The starting design is a 67-residue helical minibinder that sits against a mostly helical face of AaRS-interacting multifunctional protein 3 from Brachycera.

Target sequence: MCDVATVQKIANCLGVNPGKVQLNEEQVVTRTSGQKKSVAGFASILESLASESKSETAQNSRASREVEAQVYQWIEFSVLYVAPGSKDKYVSKQLLADFNKLFASKSYLVGHFITLADLAVYYAIYDLVKSLSPVDKEVYLNLSRWFDHLQNRADVHQGEPLLNFTTIYLHGWATGTHI

Starting design: SLRFKLYREALEGLREKDEEREKNGGEAQDPEETFQQLAVLAAALREAKTDEEAEEALEAFREEFLS

Modelled complex:
Amino acid sequence: MCDVATVQKIANCLGVNPGKVQLNEEQVVTRTSGQKKSVAGFASILESLASESKSETAQNSRASREVEAQVYQWIEFSVLYVAPGSKDKYVSKQLLADFNKLFASKSYLVGHFITLADLAVYYAIYDLVKSLSPVDKEVYLNLSRWFDHLQNRADVHQGEPLLNFTTIYLHGWATGTHI
Amino acid sequence: SLRFKLYREALEGLREKDEEREKNGGEAQDPEETFQQLAVLAAALREAKTDEEAEEALEAFREEFLS
Repeated sequence: MCDVATVQKIANCLGVNPGKVQLNEEQVVTRTSGQKKSVAGFASILESLASESKSETAQNSRASREVEAQVYQWIEFSVLYVAPGSKDKYVSKQLLADFNKLFASKSYLVGHFITLADLAVYYAIYDLVKSLSPVDKEVYLNLSRWFDHLQNRADVHQGEPLLNFTTIYLHGWATGTHI
Repeated sequence: SLRFKLYREALEGLREKDEEREKNGGEAQDPEETFQQLAVLAAALREAKTDEEAEEALEAFREEFLS
């Protein structure tokens, strides 16, 4: 998903009007809202959207200076590495493995609540996760659980069909719960 | 792009360090540490205005985390 589309999706998650979102001559995403000066850069734009939002996700992303710094670092990482890496055959395998190991002990990327970090990475990795077979979704179980948890939010899926993860939840049941 | 290639080189370097650790009886670093180290490079690359500055950012990364 490109930066313009991702900004628009995240603005909708936050309940904020995205305004005019476009790429400038340097291929940097920009946002113009009303009569205000335009903001350039993916992370700066998401910061501006969060400042206008009353959503839980925006409030969580601004909960402390430490949280804000971690969220900002994840947003920068998502646009500069995760998004392009998801299209690279070698890097994408490493991303899947690393995120799966990370989510073995974490429900969210920053702290204990959903933040802009989760949204930025979710949209950056969306097509990669969509490409996974049912077997691969089981191999990357922790990543799959995190992704499925996010996509079940109406503000996240935004009316798009949900990716199918039902196989990962049935494994334990098949081994003994109904026999 | 050049910036994505520099990230990939940094990740490859971190992987080589993990392999060296495992060869010596240690463990690969926690993925959270890997992501935090790559985020340091991301911040430096954002501030780089030329390809030369971007490559210097990678060299600084190598000295800090891969030496």

All structures here are predicted, and the outcomes are computed from their interfaces rather than measured.

On the binder's first helix, F4 lies against target Y81, P84, G85, D88 and V91, with binder Y7 and L11 also meeting Y81. Binder R8 and R15 form salt bridges with target D88 and D98, respectively. On the second helix, F35 rests among target W74, F77, D98, F99 and L102, while binder R46 pairs with target E76.

## Round 1: positions 11 and 32

Changing L to I at position 11 and E to S at position 32 leaves the score about level with the start. Binder I11 meets target Y81 as leucine did, while the short S32 only grazes target L102, where glutamate had packed. Both changes seem tolerated, but the starting design remains the current lead.

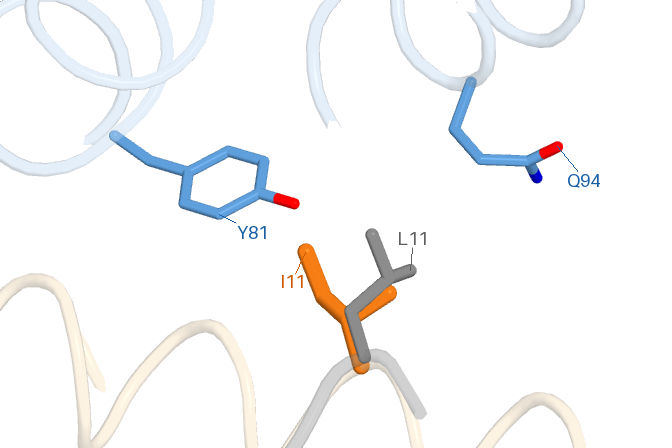
L to I at position 11, with the old side chain gray, the new one orange, and target Y81 and Q94 blue. Here and below, any dashes link polar atoms that lie close in one sampled model; the text goes by what most predictions agree on, which may be fewer bonds.

## Round 2: positions 8 and 38

With R to M at position 8 and L to T at position 38, the design scores below the current lead. Binder R8 had contacted target D88 and V91, and binder L38 lay against target F77. The variant cannot be placed reliably, so the lost charge and reduced hydrophobic surface are only possible causes.

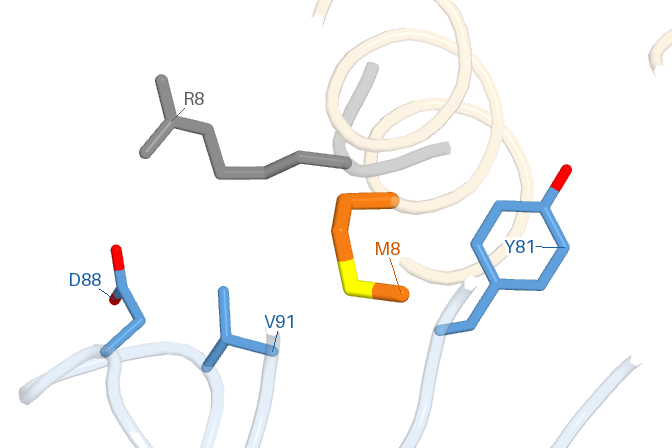
R to M at position 8, with target Y81, D88 and V91.

## Round 3: position 35

F to R at position 35 scores about the same as the current lead and is not kept. The binder adopts a different pose: R35 lies against target P134, N164 and T167, near the like charge of K137. A charged side chain probably suits the original aromatic patch poorly, and the level score does not show that arginine fits there.

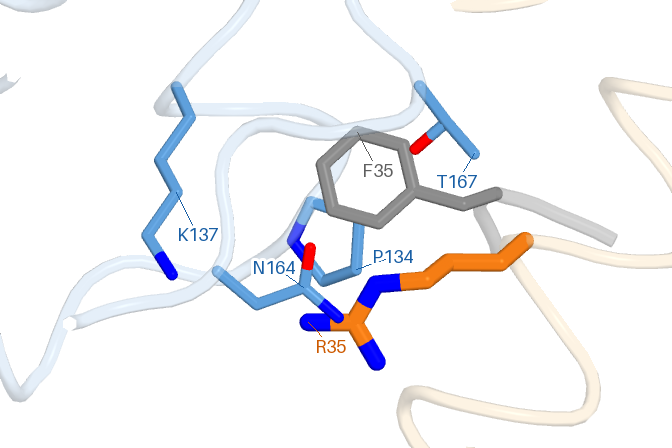
F to R at position 35, with the old binder laid onto the new pose beside target P134, K137, N164 and T167.

## Round 4: positions 22 and 42

E to D at position 22 and A to S at position 42 are together predicted to improve binding greatly, giving a new lead. Binder residue 22 has no stable target contact in either form, and residue 42 goes from brushing target L80 to brushing Q73.

Elsewhere, binder E32 trades packing against target L102 for a salt bridge with K106, and binder P31 picks up L102. Binder R8 loses its bridge to target D88, and binder F35 its contact with target D98. These mixed shifts do not readily explain so large a gain, and neither change can be credited alone.

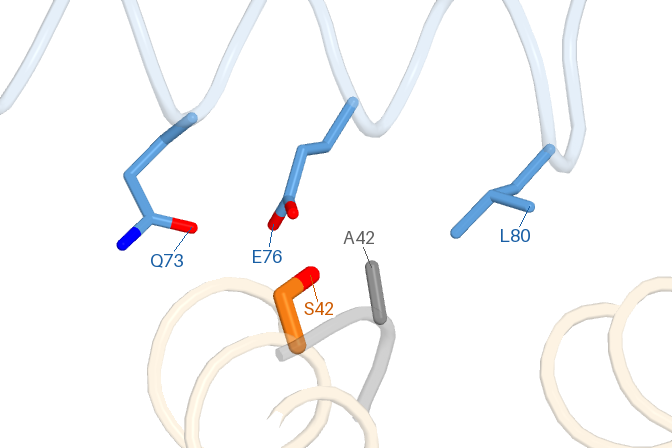
A to S at position 42, with target Q73, E76 and L80.

## Round 5: positions 35 and 46

Combining F to M at position 35 with R to H at position 46 scores far below the current lead. Binder M35 still reaches target W74, F77 and F99. Binder H46 hydrogen-bonds to target E76, whereas arginine lay against target Y72. Losing the aromatic ring or the long, charged side chain may matter, but the contacts alone do not account for the drop.

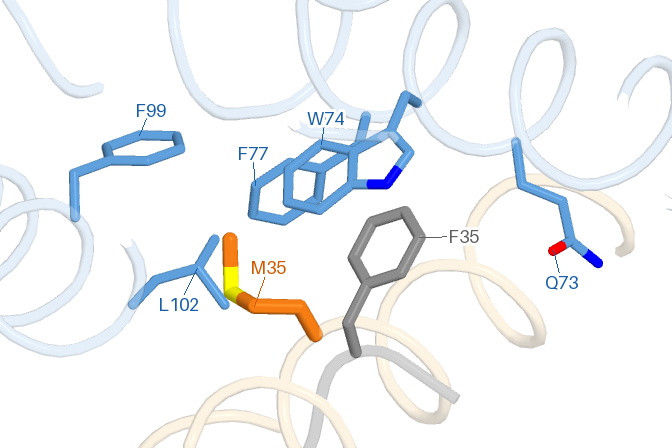
F to M at position 35, with target W74, F77, F99 and L102.

## Round 6: positions 8 and 39

R to I at position 8, with A to E at position 39, is predicted to impair binding severely. In the current lead, these residues touch target V91 and Q73, respectively. No dependable pose emerges for the variant. Isoleucine lacks arginine's charge and reach, and glutamate may crowd a site that fits alanine, so either could be responsible.

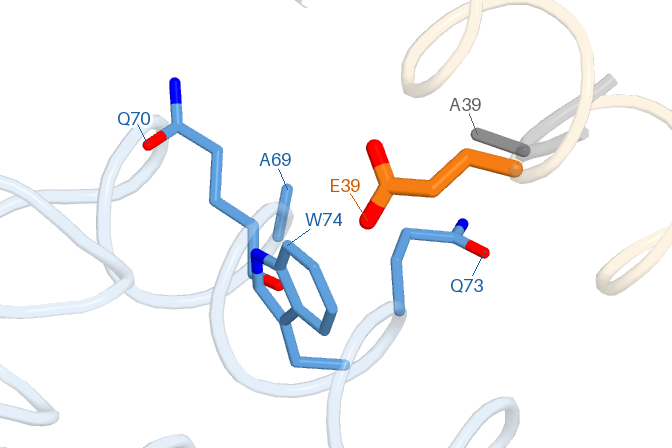
A to E at position 39, with the variant laid onto the earlier pose beside target A69, Q70, Q73 and W74.

## Round 7: position 4

After a change of F to A at position 4, the design scores far below the current lead. The ring had covered target Y81, P84, G85 and V91, and without it the binder's placement becomes uncertain. A methyl group cannot span that surface, which suggests that binder F4 is an anchor.

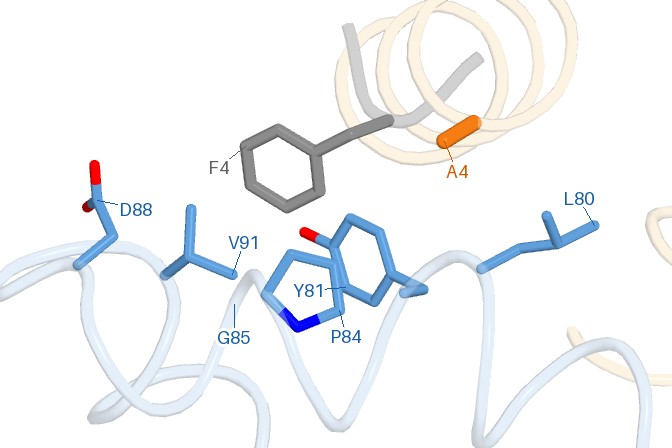
F to A at position 4, with target Y81, P84, G85 and V91.

## Round 8: positions 36 and 55

Q to A at position 36 and E to Q at position 55 score above the current lead, and both carry forward. Neither position holds a lasting target contact before or after, though binder S42 gains a hydrogen bond to target Q73. Alanine may steady the second helix, or removing a charge from the third may help indirectly.

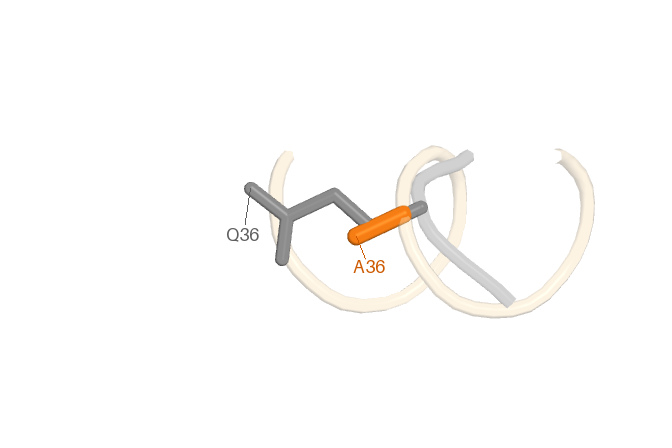
Q to A at position 36, with no target residue near enough to draw.

## Round 9: positions 28 and 31

The pairing of A to D at position 28 and P to A at position 31 is predicted to impair binding sharply. Binder residue 28 only skims target K101 either way, and binder A31 keeps proline's contacts with target K101 and L102 while adding D98.

Farther off, binder R8 regains its bridge to target D88, but binder L11 leaves target F77 and Y81, and binder E32 loses target K106. Altering the loop or the rigid proline beside it may change how the helices sit.

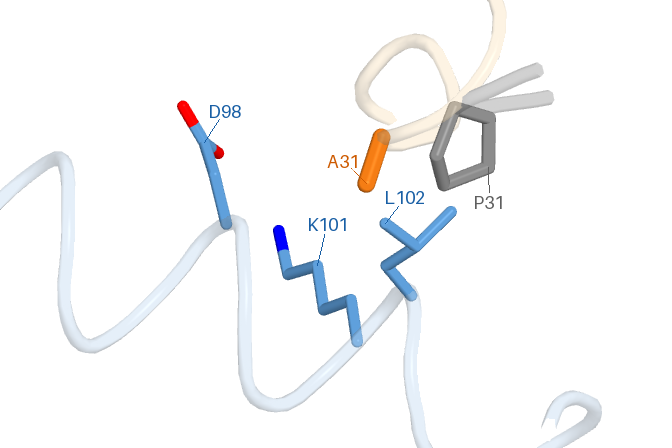
P to A at position 31, with target D98, K101 and L102.

## Round 10: position 7

Y to L at position 7 is predicted to improve binding, and this design becomes the current lead. Leucine keeps tyrosine's contacts with target L80 and Y81 but gives up F77, and the pose shifts. Binder F4 and R8 both regain target D88. Binder L11 moves from target F77 and Y81 to Y90, and binder R15 loses its packing against target Q94. The smaller hydrophobic side chain may let the first helix settle more favorably.

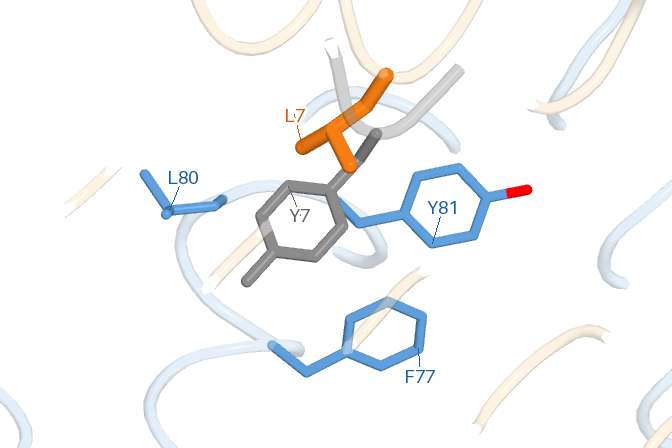
Y to L at position 7, with target F77, L80 and Y81.

## Round 11: position 18

With D to Y at position 18, the design scores far below the current lead. Aspartate had no persistent target contact, whereas tyrosine lies against target Y90, V91 and Q94. The pose shifts, and binder F4 leaves target Y81, P84 and G85 for L80. The new ring appears to compete for the patch held by binder L11, pulling the anchor out of place.

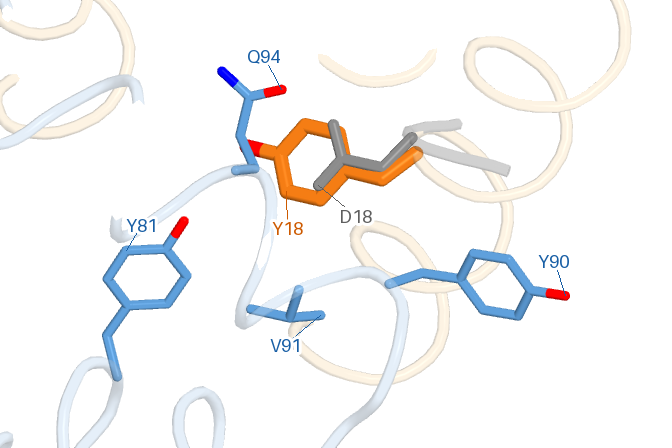
D to Y at position 18, with the old binder laid onto the new pose beside target Y90, V91 and Q94.

## Round 12: positions 18 and 29

D to Y at position 18 plus Q to D at position 29 also scores far below the current lead. Binder Y18 takes the same patch, and binder D29 lightly touches target Q94 and D98, where glutamine had no regular partner. Again the pose shifts and binder F4 loses its site, suggesting that the loop change cannot offset the tyrosine.

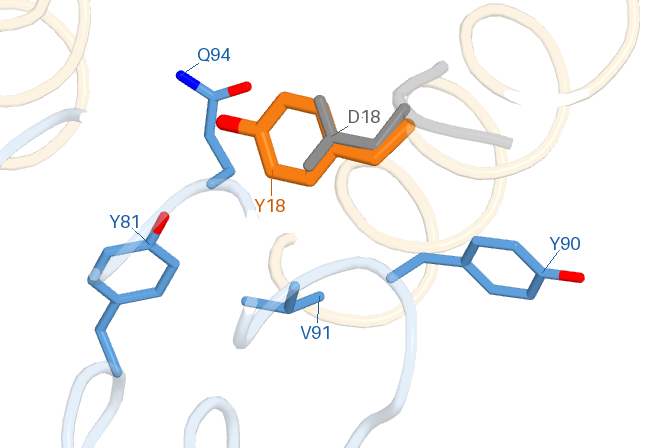
D to Y at position 18 near target Y81, Y90, V91 and Q94, with the old binder overlaid on the new pose.

## Round 13: positions 4 and 18

Together, F to A at position 4 and D to Y at position 18 are predicted to impair binding greatly. In a shifted pose, binder Y18 again meets target Y90, V91 and Q94, but binder A4 holds no stable contact and binder R8 loses target D88 and V91. The added ring seems unable to replace the one removed.

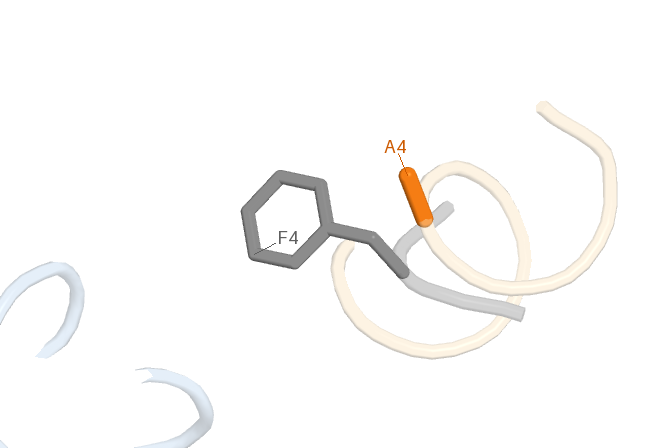
F to A at position 4, with the old binder laid onto the new pose and no target residue close enough to draw.

## Round 14: position 29

On its own, Q to D at position 29 scores far below the current lead. Neither form of this loop residue consistently touches the target. Binder E32 gains a bridge to target K106, but binder L11 loses target Y90 and V91, and binder E12 also loses Y90. The effect is presumably indirect, perhaps through loop shape or charge.

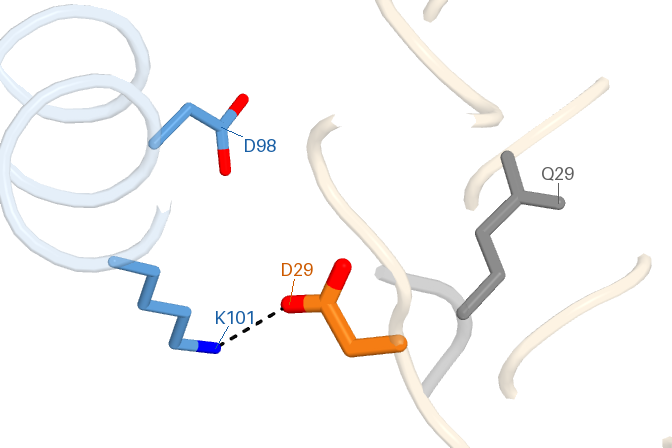
Q to D at position 29, with target D98 and K101.

## Round 15: position 11

Changing L to Q at position 11 is predicted to impair binding. Leucine lay against target Y90, V91 and Q94, while glutamine meets Y81 instead. Binder E12 loses target Y90, and the salt bridges from binder R15 and D30 to target D98 and K101 disappear. Given the earlier tolerance of isoleucine, this position probably prefers a hydrophobic side chain.

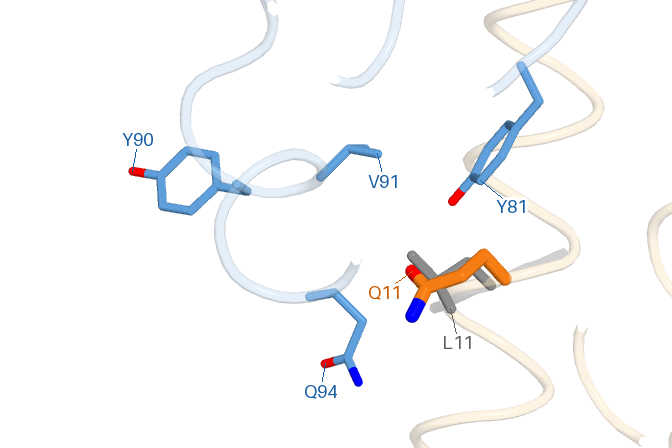
L to Q at position 11, with target Y81, Y90, V91 and Q94.

## The resulting design

The best design comes from round 10 and scores far above the start. It carries Y to L at position 7, E to D at position 22, Q to A at position 36, A to S at position 42 and E to Q at position 55.

Final sequence: SLRFKLLREALEGLREKDEERDKNGGEAQDPEETFAQLAVLSAALREAKTDEEAQEALEAFREEFLS

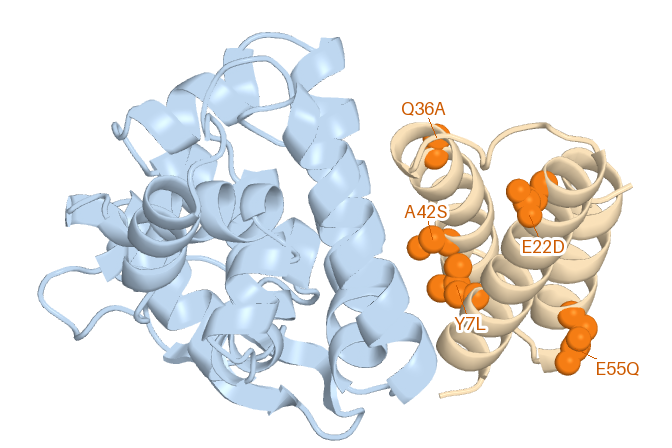
The whole final complex, with the target pale blue, the binder pale orange and the side chains that differ from the start as orange spheres.

## What this target wants

The predictions favor an aromatic anchor at binder position 4, over target Y81, P84 and G85, supported by leucine at binder position 7 and a hydrophobic residue at 11. On the second helix, the best design keeps F35 and L38 against the aromatic patch around target F77, and a small A39 by target Q73, although none is shown to be essential by itself.

Complementary charges accompany this packing: binder R8, R15 and R46 pair with target D88, D98 and E76, and binder D30 with target K101. The changes at binder positions 22, 42, 36 and 55 are supported only as pairs.

In the binder, the predictions disfavor alanine at 4, glutamine at 11, tyrosine at 18 and aspartate at 29. Replacing R8, P31 or R46 also fares poorly, though always alongside another change. New contacts appear to be worth little when they displace the F4 anchor.